User: The target is the C-terminal domain of TonB from Helicobacter pylori, and the binder is an 83-residue minibinder.

Target sequence: EFLMKIQTAISSKNRYPKMAQIRGIEGEVLVSFTINADGSVTDIKVVKSNTTDILNHAALEAIKSAAHLFPKPDETVHLKIPIAYSLKED

Starting binder: MRERVSRIYEDLYADAVNMLRNGASTNEELRALAQSLKKQFRLTVEVEARKEVARHGEGVRAEVERMAEAMLERLDRWVKAAQ

Predicted complex (target, then binder):
């Protein structure tokens, strides 16, 4: 429930950069961040990435843009969320 | 050709500006991100230039590249103003 709300919020703000689409760049970026009980989101960073900086930046932007949509936890939570970028149509 | 490339470059510029607004907390981070995005933009232009040359011949390469440099200068001005 809590994780599903986080993932939905990230998905709603995640964008596939046009530069990456044109260049055919795909991959997965593992982003970590902290959601504090007061609702603030801190320590947003890339922990691991198998792709280029254009997608790393897109993943960080997605978290920062979605932060205001995250539900407040009862206590501070540390999360690592993989964000995948694929150009497979359909 | 000119209209298609212009539309693509405008989209790329808008994406880059959005990423800069959301992705940097300090002027140092902004400058570093901007340099990274400019590198990515140049690589993207190489792909687009190839497509336009395939469509219209080698004679169009100079124009496609000139348009790209104008966009990079525009991005530099945005970054300077944002500091």
């Amino acid at each position: 429930e809590f994780l599903m709300k986080i993932q939905t919020a990230i998905s709603s703000k995640n964008r596939y950069p046009k530069m990456a689409q044109i260049r055919g760049i795909e991959g997965e970026v593992l982003v970590s961040f902290t959601i504090n009980a007061d609702g603030s989101v801190t320590d947003i960073k890339v922990v691991k990435s198998n792709t280029t900086d254009i997608l790393n930046h897109a993943a960080l932007e997605a978290i920062k843009s979605a932060a205001h949509l995250f539900p407040k936890p009862d206590e501070t939570v540390h999360l690592k969320i993989p964000i995948a970028y694929s150009l497979k149509e359909d | 050709m000119r209209e298609r490339v212009s539309r693509i470059y405008e989209d790329l510029y808008a994406d880059a500006v959005n990423m800069l607004r959301n992705g940097a907390s300090t002027n140092e981070e902004l400058r570093a991100l901007a340099q990274s995005l400019k590198k990515q933009f140049r690589l993207t232009v190489e792909v687009e230039a190839r497509k336009e040359v395939a469509r219209h011949g080698e004679g169009v390469r100079a124009e496609v590249e000139r348009m790209a440099e104008a966009m990079l200068e525009r991005l530099d001005r945005w970054v300077k103003a944002a500091q």

What does the site look like?

Reply: It is mostly helical. On one side, target M19 and I22 offer nonpolar surface between the basic K18 and R23. On the other lie target I54, H57, A58, E61 and K64. The binder covers both with its first two helices. All structures and effects here come from computation, not from experiment.

User: The starting binder is our first baseline. Consider I8->Y with S36->Q. Does the pair raise, lower, or preserve binding?

Reply: It lowers predicted binding sharply. In the baseline, binder I8 on helix 1 only grazes target I22, while S36 on helix 2 hydrogen-bonds to target H57. The variant has no reliable placement on the target, so its contacts are unknown. Both new side chains are larger and may crowd the interface, but neither can be singled out.

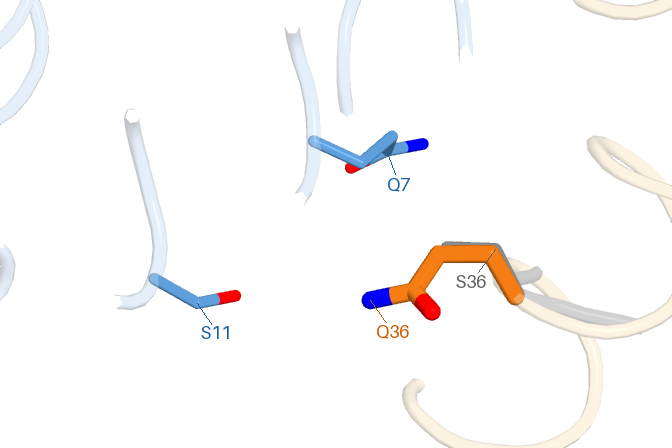
S36->Q near target Q7 and S11, with the old binder overlaid on the new pose, the old side chain gray, the new one orange and target residues blue. These views use one predicted model apiece and draw its polar contacts as dashes; some don't hold up in repeat predictions, and the text doesn't count them.

User: Does A14->S with Q40->E make this binder stickier?

Reply: No, it is predicted to be about equally sticky, so the baseline stays. Binder position 14 makes no lasting contact either way. On helix 2, E40 still rests against target M19 and I54, and turns a hydrogen bond with target R23 into a salt bridge. However, hydrogen bonds to target K64 and H57 disappear, as does binder E48's packing against target I22, which may offset the charge pairing.

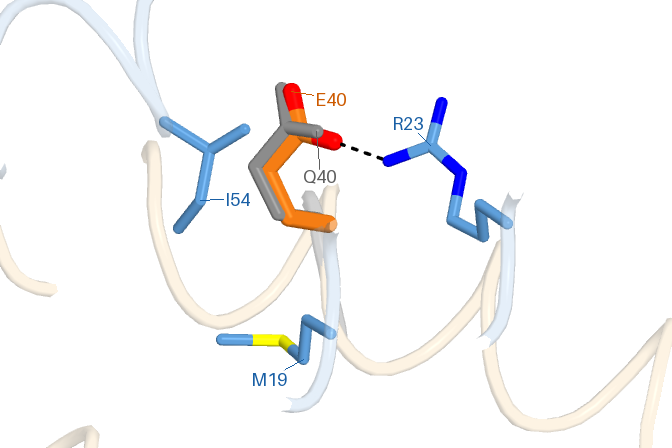
Q40->E with target M19, R23 and I54.

User: Does V47->Y compromise recognition of the target?

Reply: Yes, predicted recognition is severely compromised. Binder V47 on helix 2 sits against target I22, and with tyrosine there is no dependable pose. A spot that suits a compact aliphatic group may lack room for an aromatic ring.

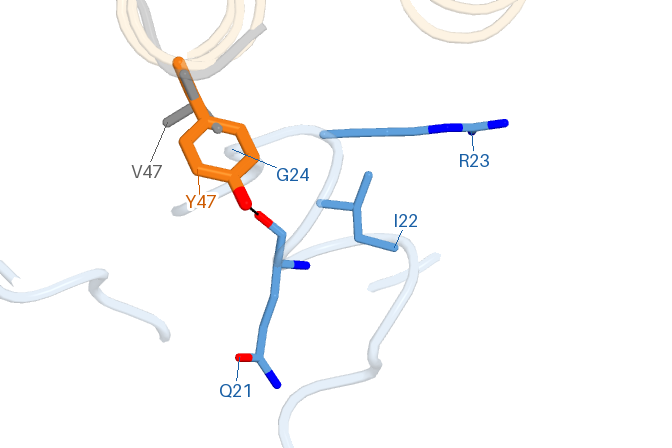
V47->Y near target Q21, I22, R23 and G24, with the old binder overlaid on the new pose.

User: If we introduce L12->A and N18->R, should we expect the binder to improve?

Reply: Yes, a large improvement is expected, and this becomes the baseline. Both sit on helix 1. Binder N18 hydrogen-bonds to target E61, whereas R18 forms a salt bridge with it and lies against both E61 and target R15. Binder L12 presses on target K18, M19 and I22, while A12 only brushes the first two.

Elsewhere, binder I8 gains packing with target I22, and binder D15 and M19 with target P17, though binder Q40 and E48 lose some. The smaller alanine may let helix 1 settle while arginine supplies a complementary charge, but this round cannot divide the credit.

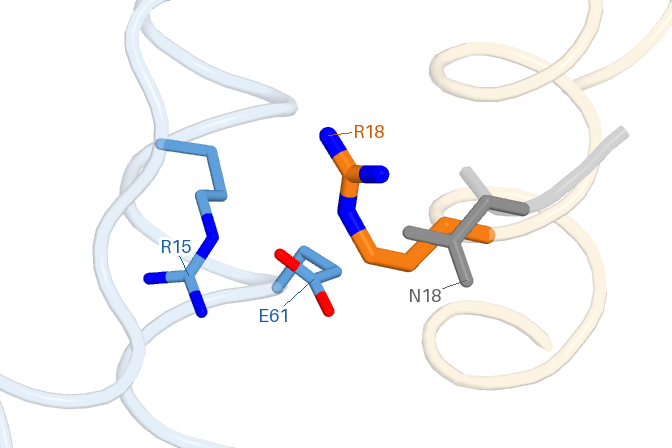
N18->R with target R15 and E61.

User: Assess whether T44->V damages binding.

Reply: It does; predicted binding suffers. Binder T44 on helix 2 nestles among target M19, I22 and R23, and the similarly shaped valine touches the same residues. Farther away, binder N22 gains contact with target S65, but binder D15 and M19 lose target P17, and binder M19 also loses target E61. The local contacts don't explain the decline; a small shift of the binder might.

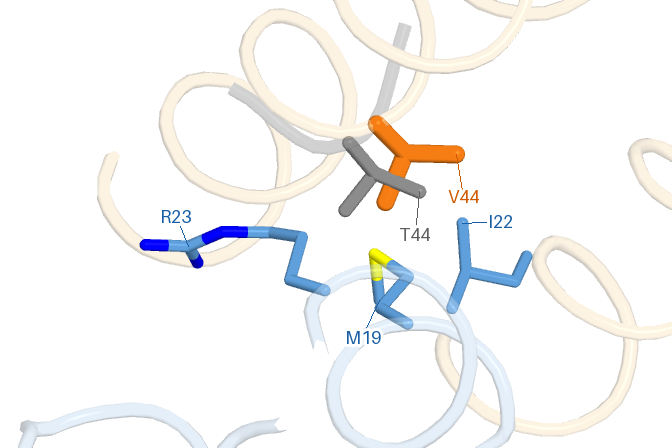
T44->V with target M19, I22 and R23.

User: Explain what D11->W with T44->K does to binding.

Reply: The pair greatly impairs predicted binding. In the baseline, binder D11 on helix 1 lies against target K18, and T44 against target M19, I22 and R23. No trustworthy arrangement emerges for the variant. Lysine could be repelled by target R23, or tryptophan could be too bulky beside target K18.

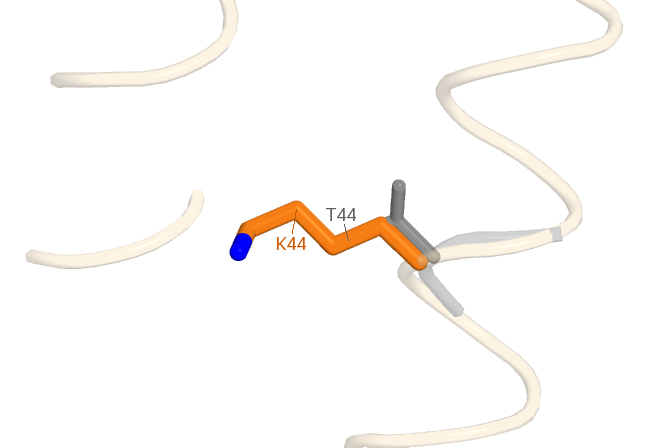
T44->K with the old binder overlaid on the new pose and no target residue close enough to draw.

User: Consider G23->L with S25->D. Is binding raised, lowered, or preserved?

Reply: It is predicted to be much lower. Binder G23 on helix 1 makes a backbone hydrogen bond to target K64, while S25, in the following loop, has no stable contact. The variant's position is too uncertain to read contacts from. The pair may disturb the turn out of the helix, but either substitution, or their combination, could be responsible.

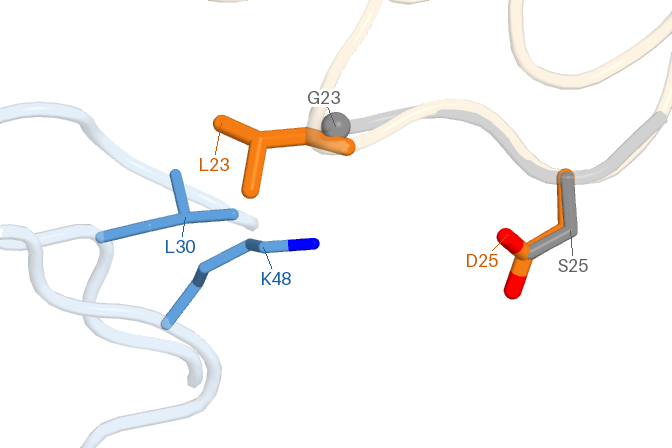
G23->L and S25->D near target L30 and K48, with the old binder overlaid on the new pose.

User: Does T44->E with V47->M make the binder stickier?

Reply: No, it is predicted to be far less sticky. Binder T44 and V47 together cover target I22, with T44 also reaching target M19 and R23. The variant finds no convincing pose. Burying a carboxylate against nonpolar side chains may be costly even with an arginine nearby, and the longer methionine may also fit poorly.

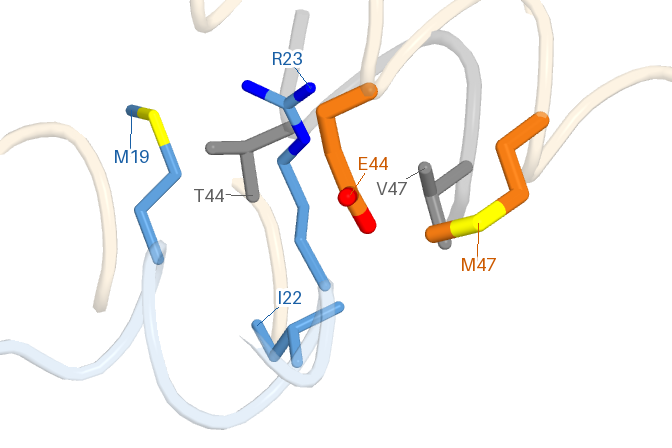
T44->E and V47->M with target M19, I22 and R23.

User: Does T44->L compromise recognition?

Reply: No, predicted recognition is essentially unaffected, and the baseline keeps threonine. Leucine holds target I22 and R23 but gives up target M19. Binder A12 picks up that methionine and D15 gains packing with target K18, while other contacts fade, including binder V47's with target I22. Gains and losses seem to balance, which suggests that threonine's hydroxyl is dispensable.

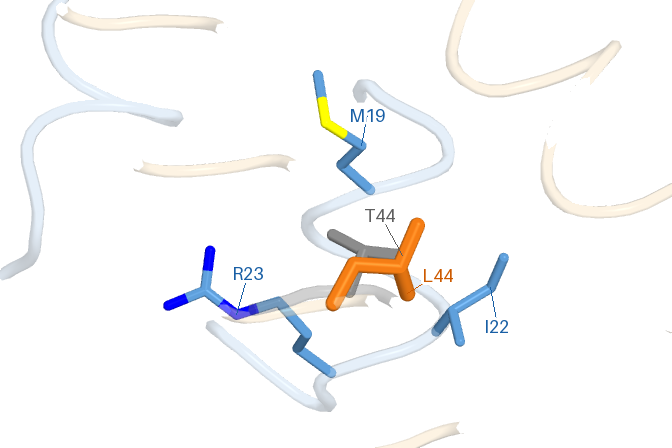
T44->L with target M19, I22 and R23.

User: If we introduce I8->V and T44->I, should we expect an improvement?

Reply: No, expect a decline. Binder I8 leans on target K18 and I22, whereas the shorter valine scarcely reaches I22. Binder I44 keeps threonine's partners and A12 gains target M19, but binder M19 loses target E61. Lost reach at position 8 is a plausible cause, although isoleucine at 44 is nonpolar and beta-branched like valine, which also fares worse there.

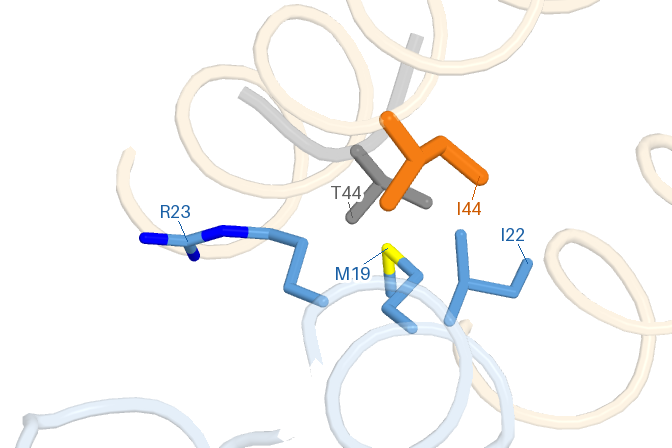
T44->I with target M19, I22 and R23.

User: Assess whether Q40->E alone damages binding.

Reply: It doesn't; predicted binding improves, and E40 joins the baseline. The hydrogen bond to target R23 becomes a salt bridge, and contact with target I54 remains. That pairing apparently outweighs the nearby negative charge of target D53 and some lost packing on target P17 and E61. The same substitution brings no clear gain in the second round, where it comes with A14->S on a different baseline, so context seems to matter.

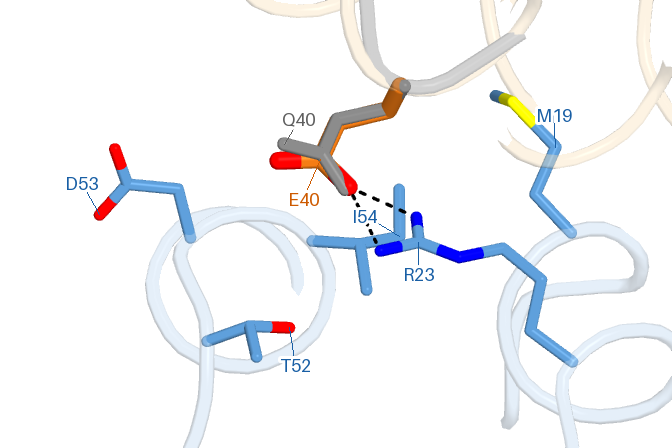
Q40->E with target M19, R23, T52, D53 and I54.

User: Explain what D15->G with N22->H does to binding.

Reply: The pair leaves predicted binding about unchanged and is not carried forward. On helix 1, glycine forfeits D15's hydrogen bond to the backbone of target K18. Histidine keeps N22's hydrogen bond and packing with target E61 and extends to target K64 and S65. Its backbone also bonds to K64, while binder G23's bond there disappears. Broader contact at position 22 may compensate for the loss at 15.

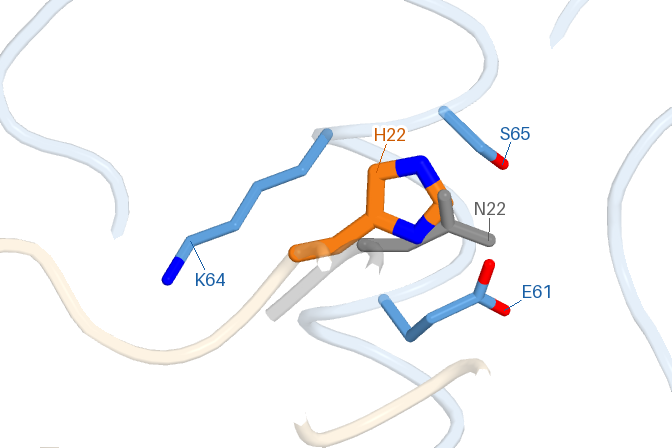
N22->H with target E61, K64 and S65.

User: Consider E48->V. Does it raise, lower, or preserve binding?

Reply: It preserves predicted binding, and the baseline stands. Either side chain at this helix 2 position only skims target I22, so its chemistry probably matters little. Added packing elsewhere, on target P17, H57 and E61, brings no clear benefit.

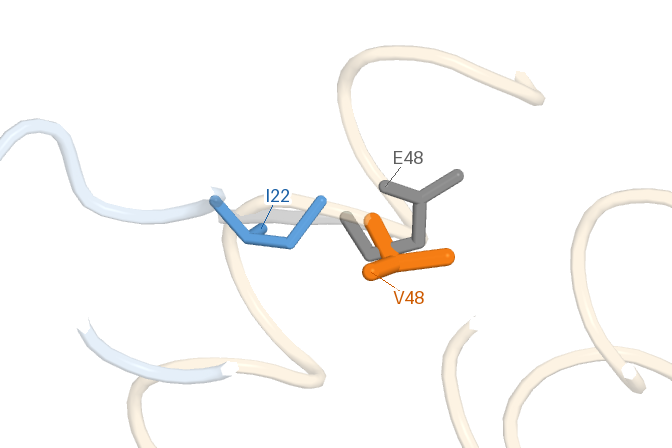
E48->V with target I22.

User: Does D11->E with G23->L make the binder stickier?

Reply: Yes, it is predicted to be slightly stickier, and both enter the baseline. Binder E11 lies against target K18 just as aspartate does. Binder L23 trades glycine's backbone hydrogen bond for packing across target H57, L60, E61 and K64. That added coverage may explain the gain, though neither substitution is isolated. Leucine can evidently fit here, so the seventh round's decline may reflect S25->D or the different background.

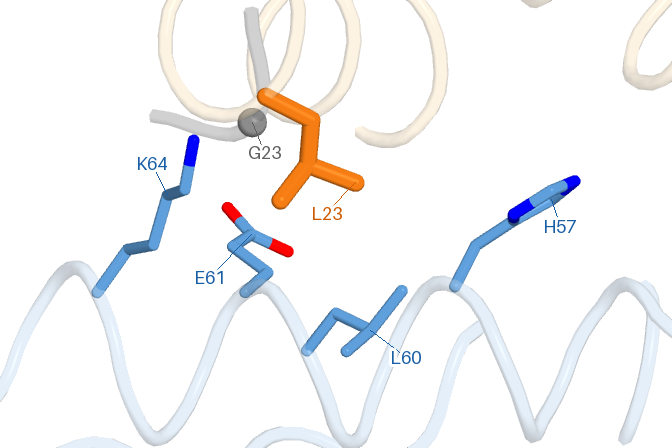
G23->L with target H57, L60, E61 and K64.

User: Does D15->L compromise recognition?

Reply: Yes, predicted recognition is slightly compromised. Leucine touches target P17 but cannot make aspartate's hydrogen bond to the backbone of target K18. Binder I8 also loses target K18, and binder R18 loses target R15, despite gains at target M19 and K64. Since the G15 variant lacks that hydrogen bond too without a net cost, leucine's bulk may contribute.

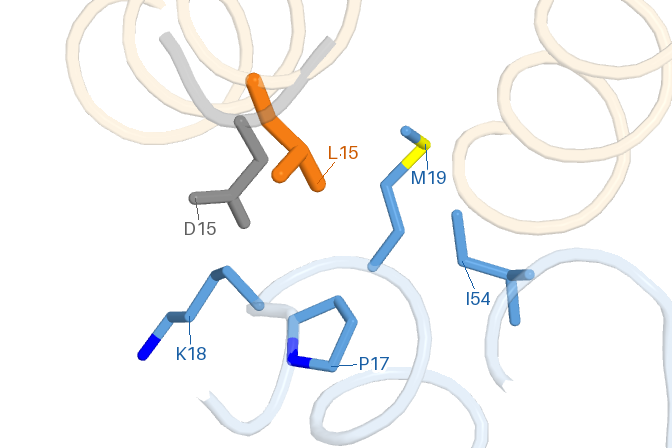
D15->L with target P17, K18, M19 and I54.

User: Which design is best overall, and what does this target want from a binder?

Reply: The best carries D11->E, L12->A, N18->R, G23->L and Q40->E. Its predicted binding is far better than the starting binder's, and its interface is modelled with confidence.

Its sequence is: MRERVSRIYEEAYADAVRMLRNLASTNEELRALAQSLKKEFRLTVEVEARKEVARHGEGVRAEVERMAEAMLERLDRWVKAAQ

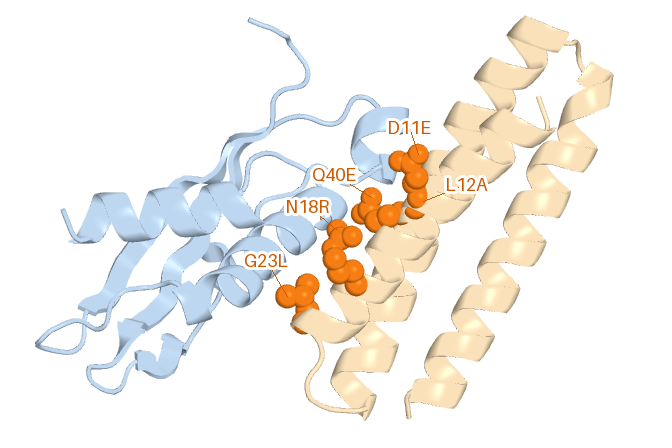
The whole final complex, with the target pale blue, the binder pale orange and side chains that differ from the start as orange spheres.

The predictions favor complementary charges on both helices: arginine at binder position 18 for target E61, and glutamate at 40 for target R23. The arginine's large gain comes jointly with a small alanine at 12.

They also favor well-fitted nonpolar contacts. Binder I8 and V47 meet target I22, binder F41 meets target M19, and binder M19 spans target P17, I54, H57 and A58, although binder positions 19 and 41 are never varied. Leucine at 23, together with glutamate at 11, adds a little. Polar binder residues D15, N22 and S36 supply hydrogen bonds to the target's K18 backbone, E61 and H57, respectively.

The binder surface facing target I22 appears sensitive to shape. Position 44 does best with threonine or leucine, and the predictions argue against valine there, tyrosine at 47 and, mildly, leucine at 15. A charge or isoleucine at 44, and tyrosine or valine at 8, also look unfavorable, though that evidence comes only from paired substitutions.